# Side-chain swaps in a minibinder for a bacterial cupin

The target was a cupin domain-containing protein from bacteria.

Target sequence: MEDIIHASTIRIERIISKGHSSPDIGWYDQDENEWVMIVDGKATLEFEDGSKRELSTGDYINIPAHLKHKVLWTDPNQITIWLAIFYRY

Starting minibinder sequence: DDDDDDFEITMTVEIDGDQVRVRLELRLPKKRNKRFKRRIKRELKRLFSRPVLELIEDFENGNISEEQFIQAYEALSIVYAIGQFIINQ

Structure prediction before any mutation:
């Protein structure tokens, strides 16, 4: 949190969707650090090294800049609400 | 604003099918005194009111559903509150 409030560029996104997943080809690779939380719902992130992180309601993760990742899966049976904060100095 | 651009704020709402996305982007200078924070908060408040009026109009005209309106308004309010919190730090 301290890192976010002192950043020079801050982008806050709230996203509501159902059953969303990233395209099979390509990765997110961004200049910003990302703090992202599942406000309600369920999702799985996949990283370039093949590791996966399962997130459910209240879970969060900080993804450093340029760490390639994608949304492998979100639960198609419920609405998933994300809160993401992107920041760079 | 008489000087060089010393901050930028953008706020957008996108409703596309079943997805609602609200984005607030802040580009802030290194020095943030009380007078500067007051200016930023005033501008953020101005930028908040326009999307709210647009959402009301879209709902009244039947362009978005009640569920979409509630989701977008709640997301907009939350993102606005987080923006205000960050600026106050």
């Amino acid at each position: 949190m301290e890192d976010i409030i002192h950043a020079s560029t801050i982008r806050i996104e709230r996203i509501i969707s159902k059953g969303h997943s990233s395209p099979d080809i390509g990765w997110y690779d961004q200049d910003e650090n990302e703090w992202v939380m599942i406000v309600d719902g369920k999702a799985t992130l996949e990283f370039e090294d093949g590791s996966k992180r399962e997130l459910s309601t209240g879970d969060y993760i900080n993804i450093p800049a340029h760490l390639k990742h994608k949304v492998l899966w979100t639960d198609p049976n419920q609405i998933t609400i994300w809160l993401a904060i992107f920041y760079r100095y | 604003d008489d000087d060089d651009d010393d901050f930028e704020i953008t706020m957008t709402v996108e409703i596309d099918g079943d997805q609602v996305r609200v984005r607030l982007e802040l580009r802030l200078p290194k020095k943030r005194n009380k007078r500067f924070k007051r200016r930023i908060k005033r501008e953020l408040k101005r930028l908040f009111s326009r999307p709210v009026l647009e959402l009301i109009e879209d709902f009244e005209n039947g362009n978005i559903s009640e569920e979409q309106f509630i989701q977008a308004y709640e997301a907009l309010s939350i993102v606005y509150a987080i923006g205000q919190f960050i600026i106050n730090q």

Every structure and binding outcome described here was predicted by computer, not measured.

## The binder's second strand and second helix

The first design carried the binder swaps Leu24Asp, Ala75Asp and Val79Gln, and predicted affinity decreased sharply from the start. Originally, Leu24 in the second strand had a backbone hydrogen bond with target Ile12, while Ala75 and Val79 in the second helix rested against target Arg14 and Ile12, respectively. The variant could not be placed reliably on the target. Burying polar groups costs them their water, which may explain the loss.

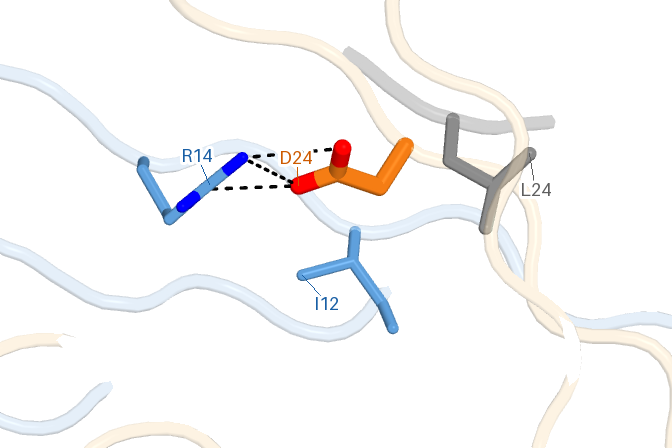
Binder swap Leu24Asp, with the old side chain in gray, the new one in orange and target Ile12 and Arg14 in blue. Throughout, dashed lines are the polar contacts of just the one model drawn; some don't hold up in repeat predictions, and the text doesn't count them.

Asp18Met with Val20Arg was predicted to weaken binding greatly. Binder Asp18, in a loop, had only grazed target Ile16 and Ser17, but Val20 had met that isoleucine through both backbone pairing and packing. No dependable complex emerged, perhaps because a long, charged arginine suited this nonpolar spot poorly.

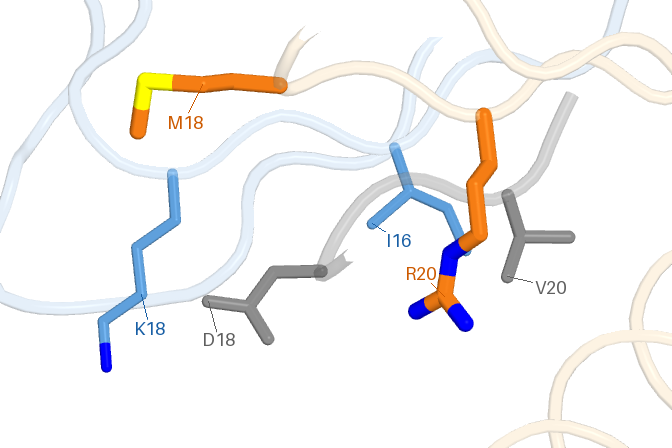
Binder swaps Val20Arg and Asp18Met beside target Ile16 and Lys18.

Combining Leu26Arg, Glu74Asp and Ala75Leu caused a large decrease in predicted affinity. Binder Leu26 had paired with the backbone of target Ile10, and Glu74 had brushed target Arg14, where Ala75 sat. The new binding mode was uncertain, so charge near the target's isoleucines and crowding at binder position 75 were only possible causes.

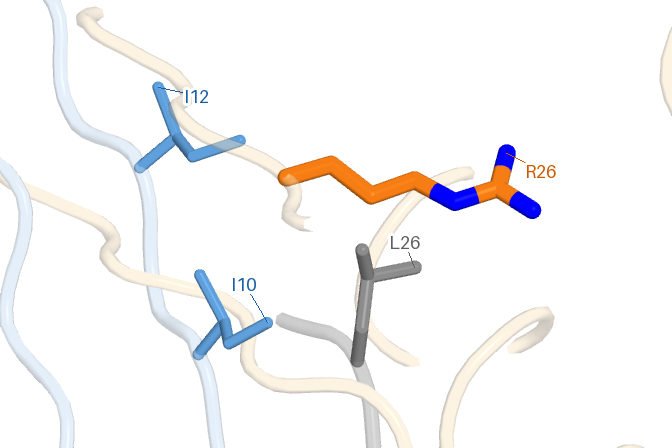
Binder swap Leu26Arg, overlaid on the earlier design's pose, with target Ile10 and Ile12.

With Val22Tyr and Val79Gln, predicted affinity again decreased steeply. Binder Val22 had shared a backbone hydrogen bond with target Arg14, and Val79 had covered target Ile12. A bulky ring and a polar amide may have fitted badly in place of compact valines, though no trustworthy complex was available to show it. The starting design remained the current lead.

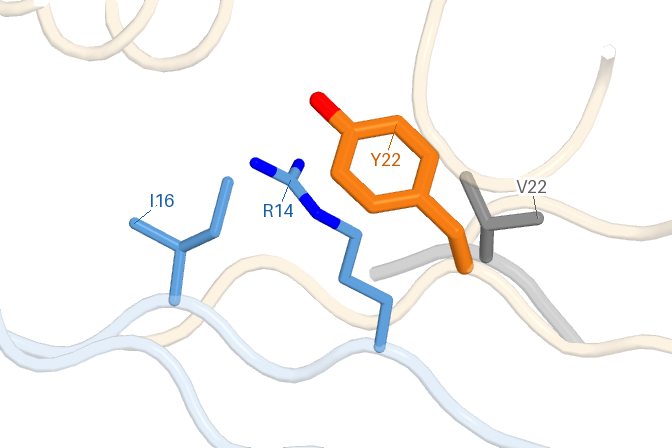
Binder swap Val22Tyr near target Arg14 and Ile16.

## Around target Lys18

Ile70Asp and Gln71Glu, both in the second helix, were predicted to strengthen binding. Binder Gln71 had scarcely reached target Ile16 and Ile79, whereas the negatively charged Glu71 formed a salt bridge with target Lys18. That lysine also gained a salt bridge to binder Glu67 and a backbone hydrogen bond to binder Asp18. Position 70 had no consistent target contact before or after. Engaging the lysine was a plausible cause, although neither swap was tested alone. Both were carried forward, and this design became the current lead.

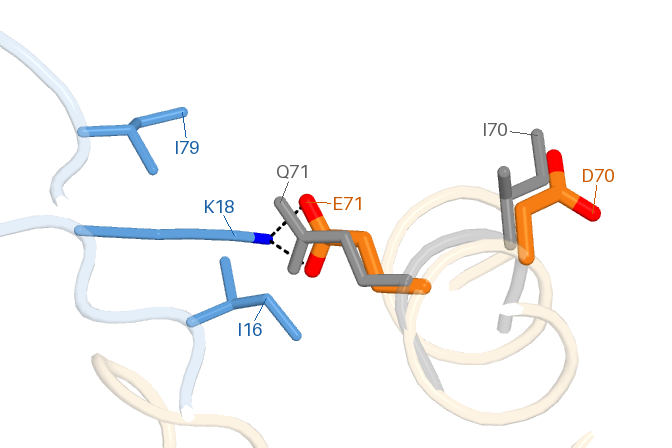
Binder swaps Gln71Glu and Ile70Asp with target Ile16, Lys18 and Ile79.

Adding Leu24Gly, Glu71Pro and Val79Ile to the current lead decreased predicted affinity severely. The swaps removed the acid that had just paired with target Lys18 and altered two binder residues that met target Ile12, leaving no credible bound arrangement. Glycine tends to loosen strands and proline interrupts helical hydrogen bonding, so the binder's own fold may have suffered.

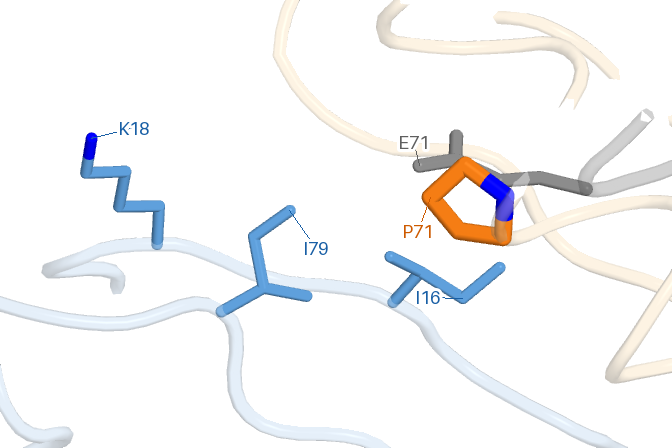
Binder swap Glu71Pro with target Ile16, Lys18 and Ile79.

## From the target's N-terminus to Arg14

Arg23Phe with Val79Leu was predicted to weaken binding substantially. Binder Arg23 had lain against target Arg11, despite their like charges, and formed a salt bridge with target Glu13. Phe23 kept only packing against the glutamate. Binder Leu79 reached target Arg14 as well as Ile12, but binder Ile82 lost target Ile12 and Leu83, and binder Arg32 lost its hydrogen bond to the backbone of target Ile5. The larger leucine may have shifted the helix. New contacts with target Ser17 and His20 did not compensate.

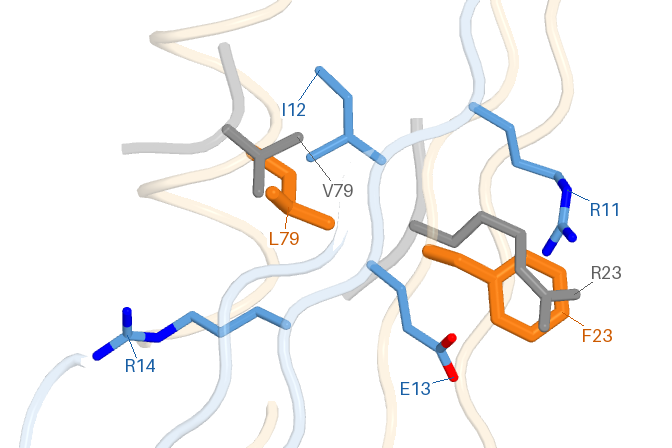
Binder swaps Arg23Phe and Val79Leu with target Arg11, Ile12, Glu13 and Arg14.

Predicted affinity decreased markedly with Glu74Gln and Ile86Met. Binder position 74 stayed at the fringe of target Arg14. The clearer change was at position 86, where isoleucine had nestled among target Ile5, Ile10 and Ile12, and methionine touched target Ile4 instead. Leaving that cluster probably mattered, since hydrophobic side chains of different shape need not fill the same space.

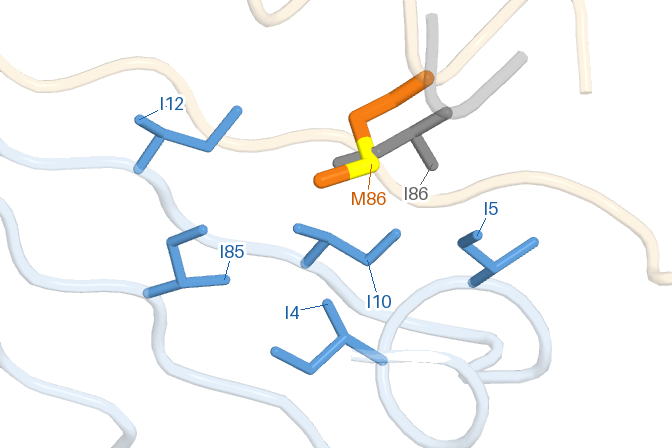
Binder swap Ile86Met among target Ile4, Ile5, Ile10, Ile12 and Ile85.

A design with Arg23Leu and Leu28Gly was predicted to bind far more weakly than the current lead. Its position on the target was unresolved. Leucine could not reproduce binder Arg23's salt bridge with target Glu13, and glycine may have frayed the strand where binder Leu28 had paired with target Ser8.

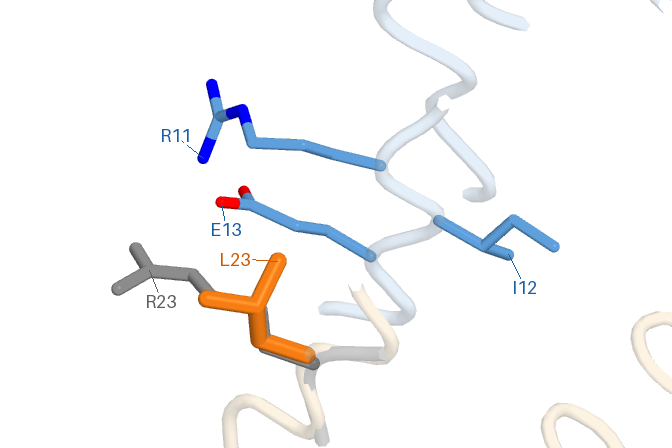
Binder swap Arg23Leu beside target Arg11, Ile12 and Glu13.

Ala75Phe and Phe85Asp together decreased predicted affinity greatly. Binder Phe75 touched target Ile12 in addition to Arg14, while Asp85 gave up the contact that Phe85 had made with target Met1. Although some contacts appeared along the binder's strand, the salt bridges to target Lys18 vanished, as did binder Arg32's hydrogen bond. The new ring may have wedged the helix out of place, or the acid may have released its far end.

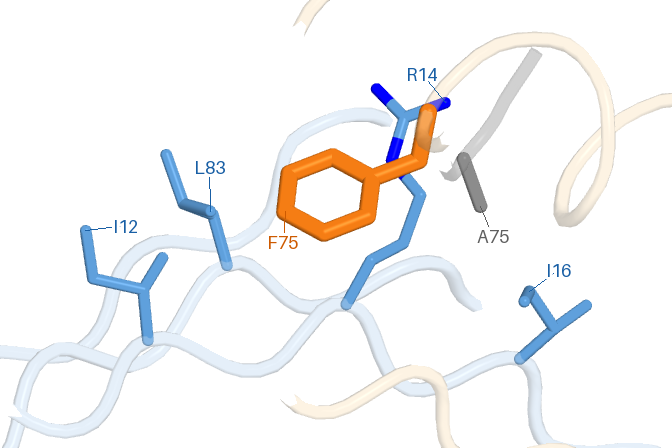
Binder swap Ala75Phe with target Ile12, Arg14, Ile16 and Leu83.

The swaps Arg23His, Leu26Arg and Arg32Ala were predicted to weaken binding drastically. The original binder residues had held target Glu13 by a salt bridge, Ile10 by backbone pairing and Ile5 by a hydrogen bond, respectively. With all three changed and no reliable complex to inspect, the damage could not be traced to any one.

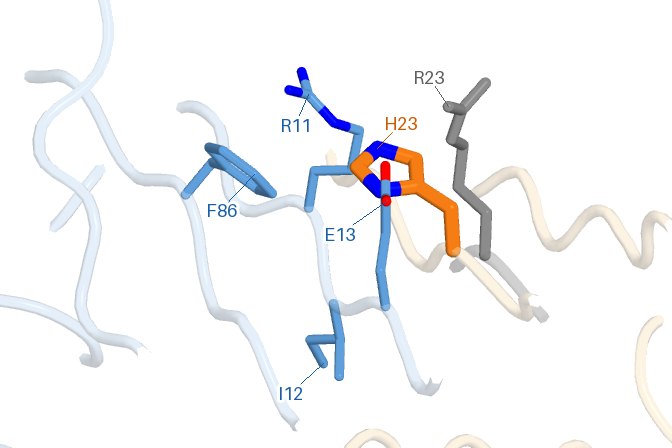
Binder swap Arg23His, overlaid on the earlier design's pose, with target Arg11, Ile12, Glu13 and Phe86.

Leu26Tyr plus Ala75Met also brought a steep decrease in predicted affinity. Both enlarged binder side chains, one opposite target Ile10 and the other against target Arg14. The variant found no convincing placement, but crowding would fit the earlier designs that had leucine or phenylalanine at position 75.

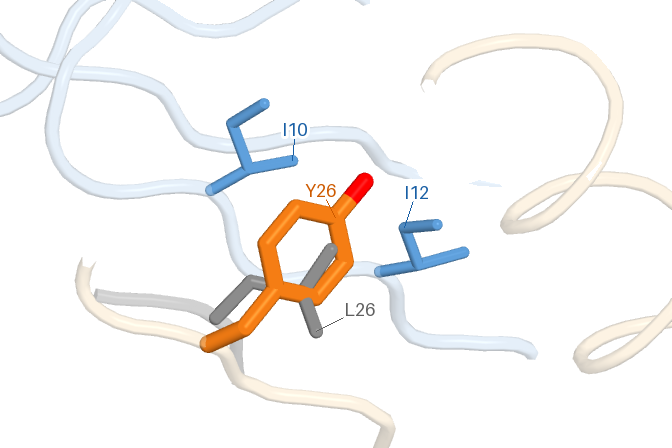
Binder swap Leu26Tyr near target Ile10 and Ile12.

## Around target Arg14 and Ile15

With Glu8Asp, Thr12Ser and Ala75Ser, predicted affinity increased. Binder Ser75 retained alanine's packing against target Arg14 and added a hydrogen bond to it, although binder Val20 lost its packing against target Ile16. Binder positions 8 and 12, in the first strand, made no persistent target contact in either form. Serine plausibly helped by offering a hydroxyl with little extra bulk, but its effect was not isolated. All three swaps were kept in what became the current lead.

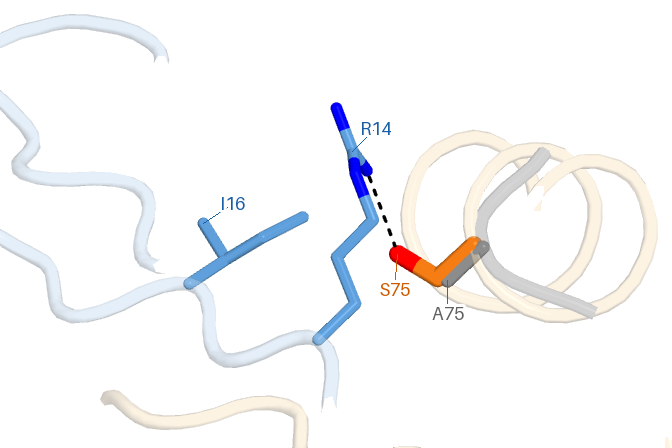
Binder swap Ala75Ser beside target Arg14 and Ile16.

Gln19Glu, Glu25Asp and Asp70Glu left predicted affinity about the same. Binder Glu19 still lay against target Ile15, the shorter Asp25 kept target Arg11 but lost Thr9, and Glu70 stayed off the interface. Binder Leu24 gained packing against target Ile12, while binder Arg23 lost its salt bridge with target Glu13. Either these changes offset each other or they mattered little. The swaps were not retained.

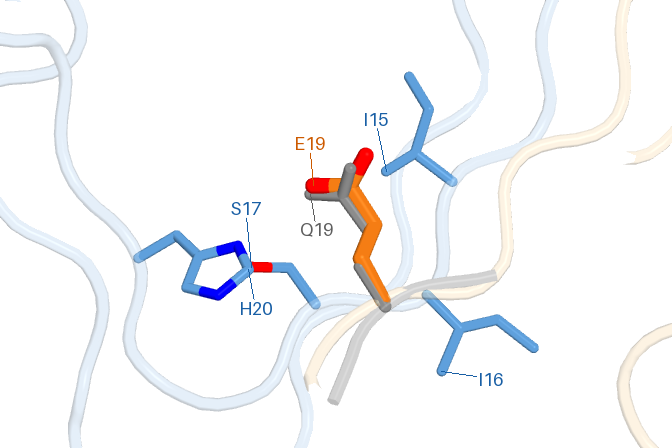
Binder swap Gln19Glu with target Ile15, Ile16, Ser17 and His20.

Val20Tyr and Arg21Phe were predicted to weaken binding. Binder Tyr20 preserved the backbone bond with target Ile16 and added packing there. Phe21 stayed against target Ile15 but could not replace Arg21's salt bridge with target Glu13. Binder Asp18 and Glu67 also let go of target Lys18, while binder Gln19 picked up target Ser17 and His20. The lost polar pairings may have outweighed the gains.

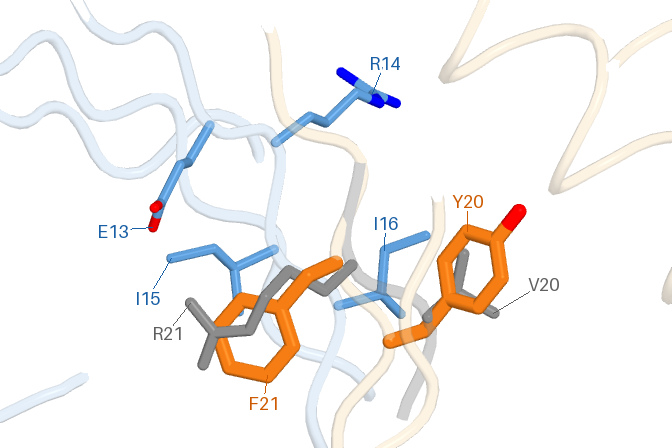
Binder swaps Val20Tyr and Arg21Phe with target Glu13, Arg14, Ile15 and Ile16.

For Arg21His, Leu28Val and Phe85Met, the decrease in predicted affinity was large. Binder His21 maintained contact with target Ile15 but lacked the bridge to Glu13, and Met85 no longer held target Met1. Binder Val28 kept the backbone bond with target Ser8 and added packing, making the other two swaps the likelier causes.

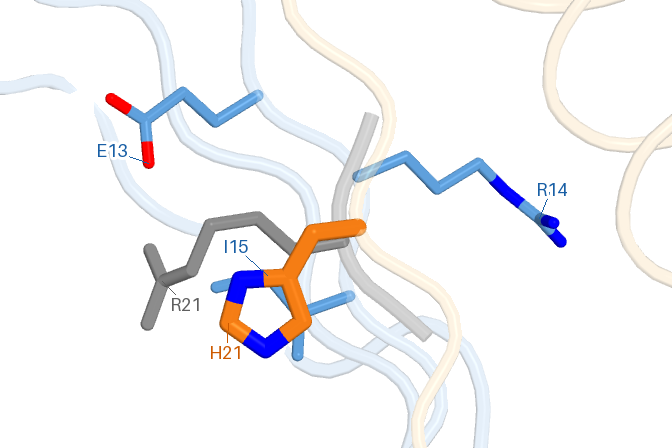
Binder swap Arg21His near target Glu13, Arg14 and Ile15.

Pairing Gln19Glu with Leu47Val made no appreciable difference to predicted affinity. Glutamate, similar in shape to glutamine, again rested on target Ile15, and binder position 47 in the first helix had no lasting target contact with either side chain. Binder Val20 regained packing against target Ile16, but the current lead stayed in place.

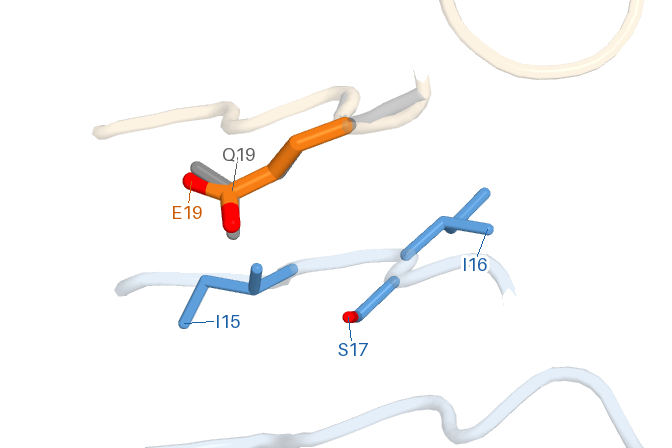
Binder swap Gln19Glu beside target Ile15, Ile16 and Ser17.

## The whole interface

The best design carried Glu8Asp, Thr12Ser, Ile70Asp, Gln71Glu and Ala75Ser. Its predicted affinity was higher than that of the start, and its interface was modelled with confidence.

Final minibinder sequence: DDDDDDFDITMSVEIDGDQVRVRLELRLPKKRNKRFKRRIKRELKRLFSRPVLELIEDFENGNISEEQFDEAYESLSIVYAIGQFIINQ

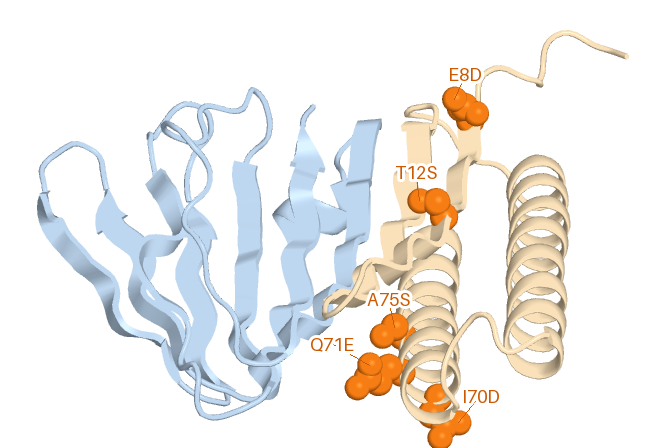
The final complex, with the target in pale blue, the binder in pale orange and side chains that differ from the start as orange spheres.

The predictions favored a binder strand paired backbone to backbone with the target, through binder Val20, Val22, Leu24, Leu26 and Leu28 opposite target Ile16, Arg14, Ile12, Ile10 and Ser8. Aliphatic side chains suited these positions. Between them, arginines at binder positions 21 and 23 complemented target Glu13, though the bridge from Arg23 appeared dispensable in one design. Position 19 accepted glutamine or glutamate.

On the binder's helix, the predictions favored acidic residues at 67 and 71 near target Lys18, although in the final model only Glu67 bridged to it and Glu71 leaned on target Ile16. They also favored a small residue at 75, preferably serine, against target Arg14. Hydrophobic Val79, Ile82 and Ile86 covered the patch around target Ile12, and Phe85 met target Met1.

Because swaps always came in groups, the things to avoid remained inferences: glycine, charge or aromatic bulk in place of the strand's valines and leucines, proline in the helix, a large or acidic residue at 75, and removal of the strand's arginines. Even conservative replacements of binder Val79, Phe85 or Ile86 appeared only in designs predicted to bind far more weakly.